The target is a tail fiber assembly protein from Enterobacterales.

Target sequence: MDKFTIINALDKNLYYTIDFIVGISGNTLPEVWTLDRLGDGYYKAQYQGAKVDPETGEATGGKWVETGGPSRDDIIAAADWQKNSAISEATTRIAPLQDAVDIGIATDEEQSSLLLWKKYRVFLNRIDTTTAPDITWPVKPL

Its binding site centres on an exposed β-strand edge bearing hydrophobic side chains, flanked by loops with nonpolar, polar and charged groups. The binder is a 66-residue minibinder.

Starting sequence: MEVKVYDEDGNLLTAYLEDGELELTFVDQKLFLKVVREVIYQLGPGYIYTFRKEGNRKTLYVTKIN

A model of the two together, with the target as the first chain:
Amino acid sequence: MDKFTIINALDKNLYYTIDFIVGISGNTLPEVWTLDRLGDGYYKAQYQGAKVDPETGEATGGKWVETGGPSRDDIIAAADWQKNSAISEATTRIAPLQDAVDIGIATDEEQSSLLLWKKYRVFLNRIDTTTAPDITWPVKPL
Amino acid sequence: MEVKVYDEDGNLLTAYLEDGELELTFVDQKLFLKVVREVIYQLGPGYIYTFRKEGNRKTLYVTKIN
Repeated sequence: MDKFTIINALDKNLYYTIDFIVGISGNTLPEVWTLDRLGDGYYKAQYQGAKVDPETGEATGGKWVETGGPSRDDIIAAADWQKNSAISEATTRIAPLQDAVDIGIATDEEQSSLLLWKKYRVFLNRIDTTTAPDITWPVKPL
Repeated sequence: MEVKVYDEDGNLLTAYLEDGELELTFVDQKLFLKVVREVIYQLGPGYIYTFRKEGNRKTLYVTKIN
């Protein structure tokens, strides 16, 4: 039972700018807008082919088209996230293996696994994410 | 001004309006919509509520009218 509606604002060239929440006292409509909401995953979306009603600003009949894709900064940020996530996983896997080695009860399999996970984490830490998307990711141990 | 919301796990998320402005960013769509509803419920009229989608990130903006 929502008492508000979400619309998508467009610029003069029908590019997505922002989502507006309307139906709350004090809010006004943007100059150009559509009820045909943009989905996730777009970076520079354009509502191509739409007709804009000059009295209301409502754009209808368009189709959302990605025209930009992720920026260089977005690509690097995604690589940073991937690197940090992989390092965190490796650290979690290493801790109990290292404990077993430290107290002298590690199996041969645990010792081998520890070495592989440590090597993996070393190579992850060496990655320069500013070279994204041209990154060679180390292979995660089994 | 303080706005209190709870995530799916019951953890308290606290946000503050500085000079009548608030900005919150999320990736999870279900959590984002829950937070948006809670913020609107707590603050009510007198604010402009917008959000921007970029990739999978969603950022809520709240700006006081005046």

The binder's fourth strand pairs with this edge through backbone hydrogen bonds from Tyr49 and Phe51 to target Ile21 and Asp19, while its first helix covers adjacent hydrophobic residues. All structures, and every verdict on how a change affects binding, come from computation rather than experiment. Each step modifies the best design so far, called the baseline.

## Step 1: Positions 29, 41 and 50

Q29S+Y41R+T50R is predicted to be advantageous and becomes the baseline. On the first helix, Ser29 hydrogen-bonds to target Asp40, which glutamine only grazed, while position 41 still makes no lasting contact. Arg50 rests against target Ile18 and Phe20 as threonine did, plausibly through its aliphatic stem. The binder's Tyr47 also gains a backbone hydrogen bond to target Ser25. The added bonds may explain the gain, but no single change can be credited.

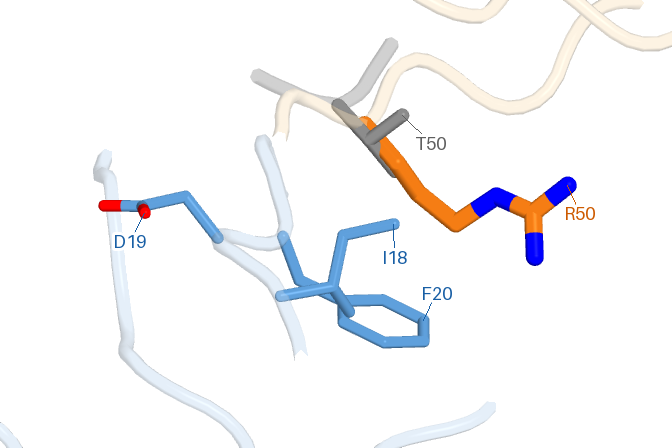
T50R beside target Ile18, Asp19 and Phe20, with the old side chain in gray, the new one in orange and target residues in blue. The close-ups each come from a single predicted structure, whose polar contacts are dashed; the text follows the consensus of the predictions, so the two can differ.

## Step 2: Positions 46, 49 and 52

G46Y+Y49M+R52V is predicted to be severely damaging and is discarded. Met49 preserves the strand pairing with target Ile21 but loses the ring's contact with Ile24. Val52 trades a hydrogen bond to the backbone of target Thr17 for packing against Ile18, and the new loop tyrosine finds no stable partner. Binder Ile40 and Tyr61 also lose contacts, suggesting a looser hydrophobic interface.

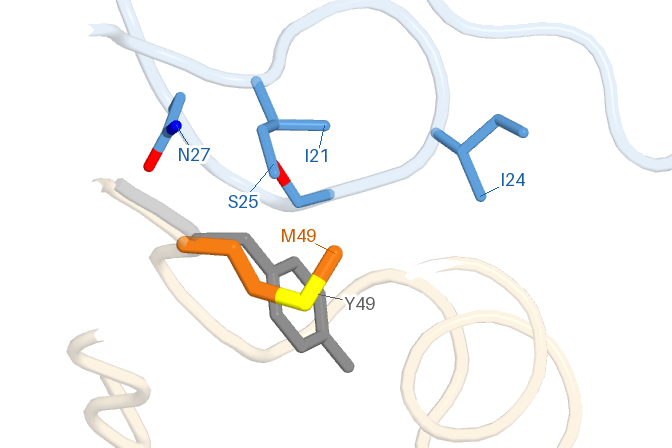
Y49M with target Ile21, Ile24, Ser25 and Asn27.

## Step 3: Positions 37, 50 and 58

The prediction for R37I+R50S+K58E is strongly damaging, so the baseline stands. On the fifth strand, Glu58 replaces a salt bridge to target Asp40 with a probably repulsive pairing of acids. Ile37 scarcely reaches target Phe4, against which arginine lay, although Ser50 still meets target Ile18 and Phe20. Charge reversal is a plausible cause, but it is not tested alone.

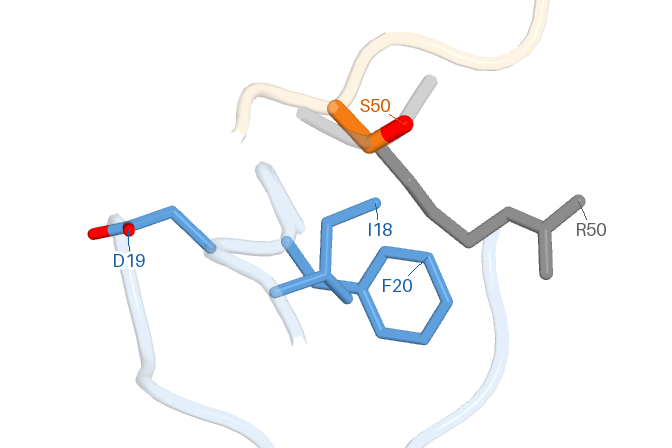
R50S beside target Ile18, Asp19 and Phe20.

## Step 4: Positions 45, 47 and 53

P45S+Y47F+K53E is set aside, being predicted to be highly damaging. The variant cannot be placed reliably on the target, so only the former contacts offer clues. Binder Lys53 formed a salt bridge with target Asp19, which glutamate would be expected to repel. The other changes look milder, since Pro45 made little contact and Tyr47 bonded through its backbone, which phenylalanine shares.

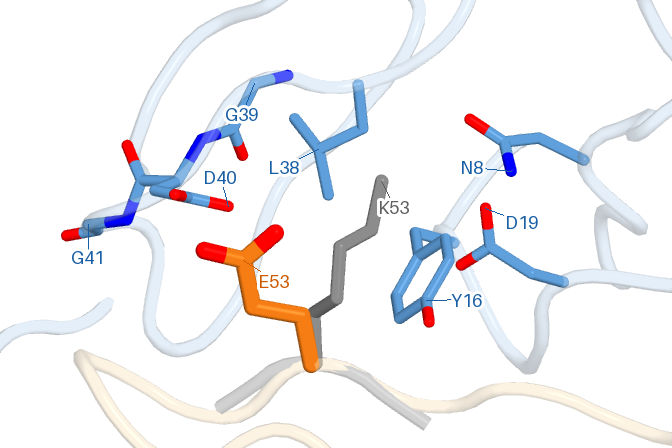
K53E, with the variant superposed on the earlier pose, near target Tyr16, Asp19, Leu38 and Asp40.

## Step 5: Positions 47, 54 and 58

Y47S+E54Q+K58N is predicted to be very damaging and is dropped. No dependable binding mode emerges. Neutral Asn58 cannot sustain the salt bridge to target Asp40, and Ser47 removes a ring that may help position the strand near target Ser25. Glu54 had only brushed target Tyr42 and Tyr43.

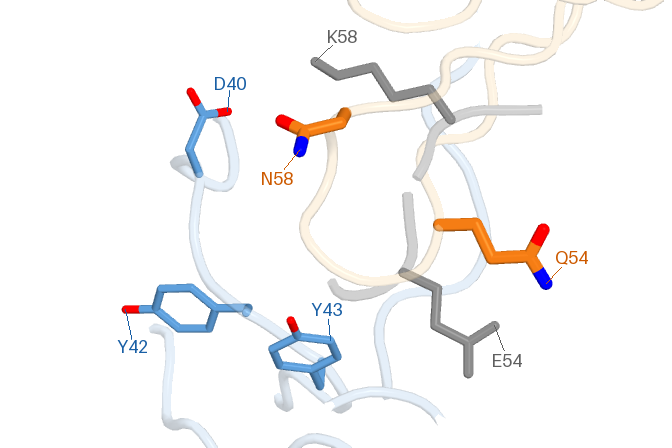
E54Q+K58N with target Asp40, Tyr42 and Tyr43.

## Step 6: Positions 37, 46 and 48

R37M+G46S+I48N is predicted to be tolerated, with essentially unchanged binding, and is not adopted. Met37 lies against target Phe4 as arginine did, suggesting that this contact depends more on length than on charge. Asn48 hydrogen-bonds to target Ser25 and touches Asn27, but binder Tyr47 loses its own bond to that serine, so the effects may cancel. Ser46 makes no persistent contact.

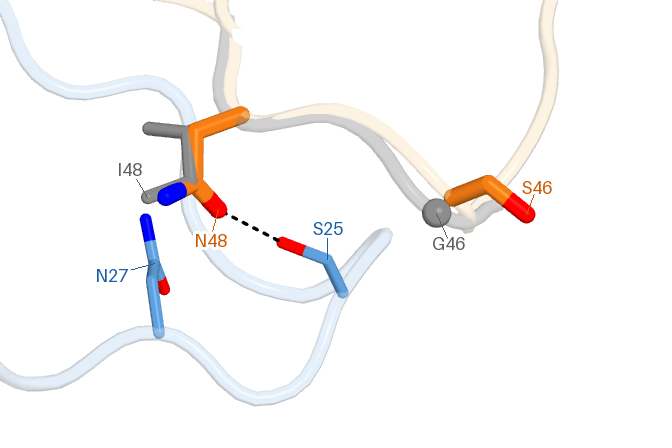
I48N+G46S near target Ser25 and Asn27, with the old binder superposed on the new pose.

## Step 7: Positions 33, 55 and 65

Predicted to be advantageous, L33M+G55I+I65Q is carried forward. In the loop after the fourth strand, Ile55 exchanges glycine's backbone hydrogen bonds to target Gly41 and Tyr42 for packing against Gly41 and Tyr43. Gln65 adds a hydrogen bond to target Ser25, and Met33 just reaches target Ile6. Together these appear to outweigh the lost bonds, including that from binder Ser29 to target Asp40.

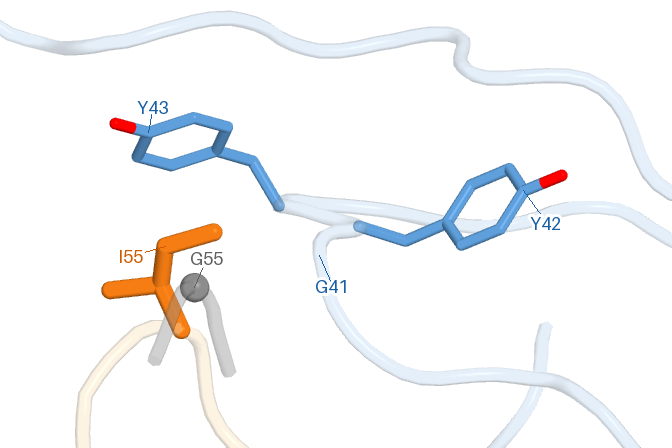
G55I beside target Gly41, Tyr42 and Tyr43.

## Step 8: Positions 53, 54 and 55

K53M+E54Q+I55G is predicted to be damaging and is not kept. Met53 gives up the salt bridge to target Asp19 and lies along Leu38, Gly39 and Asp40. Gln54 engages target Tyr43 and Asp74, where glutamate had no steady partner, and Gly55 recovers its backbone bonds at the cost of isoleucine's packing. With gains as well as losses, the contacts do not clearly explain the result.

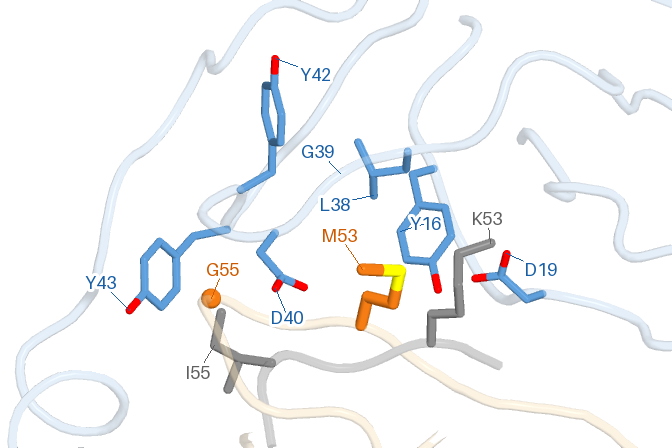
K53M+I55G with target Tyr16, Asp19, Leu38, Tyr42 and Tyr43.

## Step 9: Positions 28, 53 and 55

D28T+K53M+I55G is predicted to be advantageous, giving a new baseline. Met53 loses the salt bridge but retains a backbone bond to target Tyr16 and contact with Leu38, while Gly55 bonds to the backbone of target Tyr42. Thr28 only skims target Asp40, yet nearby binder Phe26 now settles against Ala77, Ala78 and Trp81 on a target helix, a plausible source of the gain. Since step 8 shares K53M+I55G, the difference lies in gaining Thr28, retaining Glu54, or both.

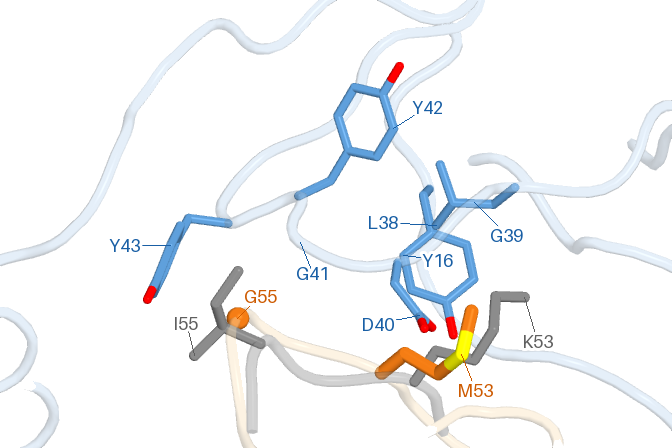
K53M+I55G beside target Tyr16, Leu38, Gly41, Tyr42 and Tyr43.

## Step 10: Positions 49, 50 and 54

For Y49F+R50F+E54R the predicted effect is damaging, and the baseline is retained. Both phenylalanines preserve their predecessors' packing, and Arg54 adds a salt bridge to target Asp74. Elsewhere, binder Ser29 and Gly46 lose backbone bonds to target Asp40 and Ser25, respectively. A favorable local pairing may therefore be outweighed by a poorer overall fit.

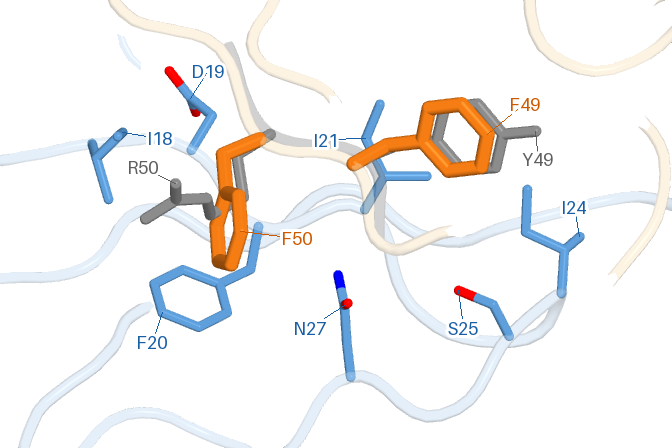
Y49F+R50F with target Ile18, Phe20, Ile21 and Ile24.

## Step 11: Positions 40, 45 and 50

I40E+P45L+R50Y is predicted to be severely damaging and is rejected. The modelled complex is too uncertain to interpret. In the baseline, Ile40 extends from the first helix to target Phe4, Ile21 and Ile24, where burying a carboxylate would probably be costly. Losing the loop proline or placing tyrosine over target Ile18 and Phe20 could also contribute.

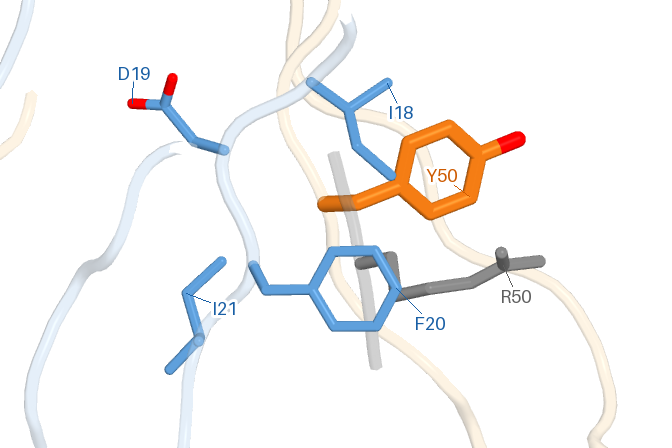
R50Y beside target Ile18, Asp19, Phe20 and Ile21.

## Step 12: Positions 36, 44 and 47

V36L+G44T+Y47N, predicted to be strongly damaging, is also discarded. Its placement is unreliable, and the former contacts explain little: Val36 and Gly44 only grazed target Ile21 and Ile24, and Tyr47 used its backbone to bond to target Ser25. Larger residues at 36 and 44, or loss of the ring, might disturb the binder's own shape.

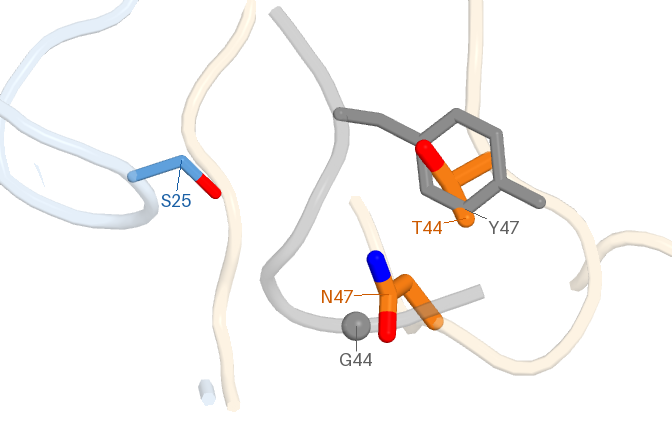
G44T+Y47N near target Ser25, with the variant overlaid on the earlier pose.

## Step 13: Positions 29, 40 and 50

With S29D+I40K+R50V, the predicted effect is highly damaging and the baseline stays. No trustworthy pose is found. Asp29 would put an acid where serine hydrogen-bonded to target Asp40, and Lys40 would bring charge among target Phe4, Ile21 and Ile24. Together with step 11, this suggests that the patch disfavors either charge, although neither is tested alone.

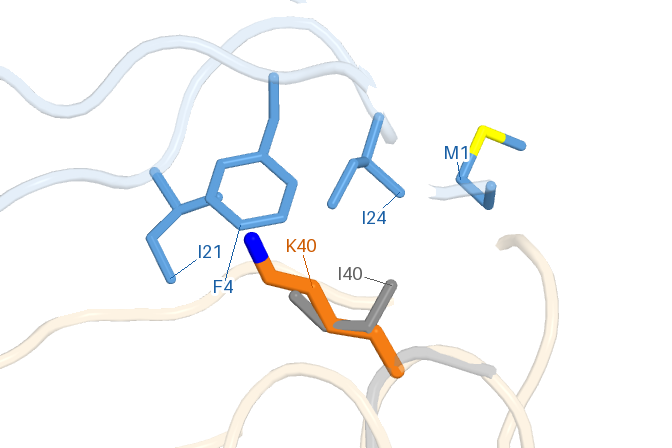
I40K, with the variant overlaid on the earlier pose, among target Met1, Phe4, Ile21 and Ile24.

## Step 14: Positions 28, 50 and 65

T28D+R50T+Q65I is predicted to be tolerated, a neutral result that leaves the baseline in place. All three changes restore starting residues. Thr50 covers target Ile18 and Phe20 as arginine did, and loop positions 28 and 65 remain marginal contacts. The earlier gains thus seem not to depend on these residues, which points tentatively to E54Q as the liability in step 8.

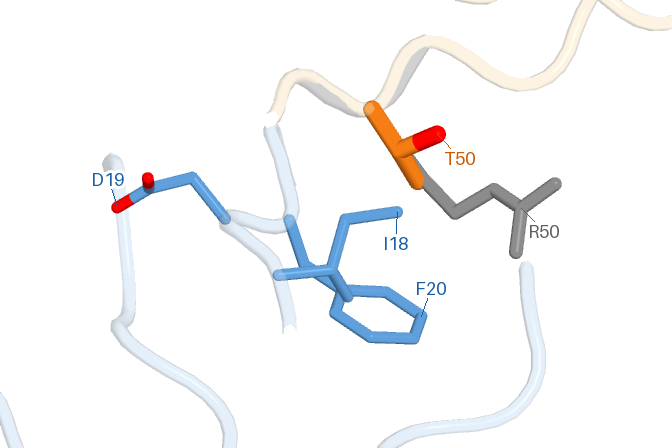
R50T with target Ile18, Asp19 and Phe20.

## Step 15: Positions 33, 49 and 51

M33V+Y49A+F51W is predicted to be very damaging and is not retained. Ala49 loses both the backbone pairing with target Ile21 and the ring's packing against Ile21 and Ile24. Val33 touches target Ile6 but no longer Phe4. Trp51 reproduces phenylalanine's contacts, so the shortened side chains are the likelier cause, though its added bulk may matter.

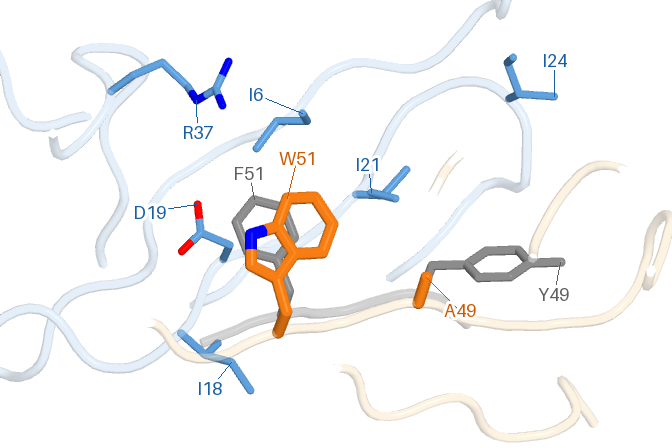
F51W+Y49A beside target Ile6, Asp19, Ile21 and Ile24.

## Step 16: Positions 29, 49 and 58

S29N+Y49V+K58L is predicted to be severely damaging and is dropped. The variant has no well-defined position on the target. Val49 probably lacks the reach to cover target Ile21 and Ile24. Target Asp40 would also lose its salt bridge to binder Lys58, and perhaps its hydrogen bonds to position 29.

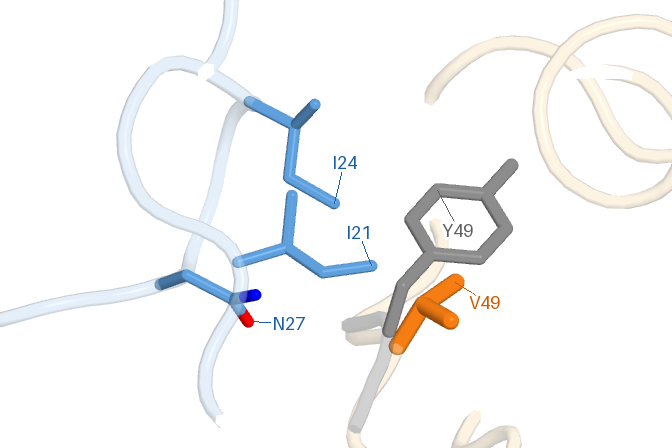
Y49V with target Ile21, Ile24 and Asn27.

## The resulting design

The best design is that of step 9, which carries D28T+Q29S+L33M+Y41R+T50R+K53M+I65Q and has glycine restored at position 55. It is predicted to bind far better than the starting design, with a confidently modelled interface.

Final sequence: MEVKVYDEDGNLLTAYLEDGELELTFVTSKLFMKVVREVIRQLGPGYIYRFRMEGNRKTLYVTKQN

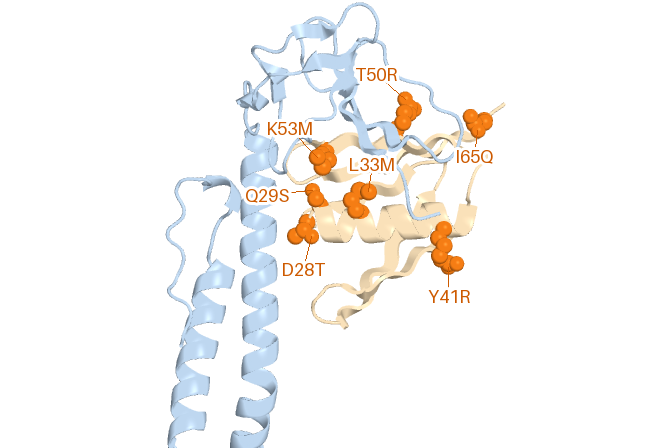
The final complex, with the target in pale blue, the binder in pale orange and side chains that differ from the start as orange spheres.

The predictions favor a binder strand paired with target Asp19 and Ile21, with aromatic residues at 49 and 51. Beside these, binder Ile40 and long side chains at 33 and 37 cover the patch formed by target Phe4, Ile6, Ile21 and Ile24. Target Asp40 is best served by a small hydrogen-bonding residue at 29 and a positive charge at 58. Binder Phe26 extends the interface to the helix bearing target Trp81. Position 50 accepts arginine or threonine, and position 53 lysine or methionine, depending on context.

Because the changes come in groups, the cautions remain inferences. The predictions disfavor charge at binder position 40, acids at 29, 53 or 58 facing the target's aspartates, and loss of the aromatic ring at 47 or 49.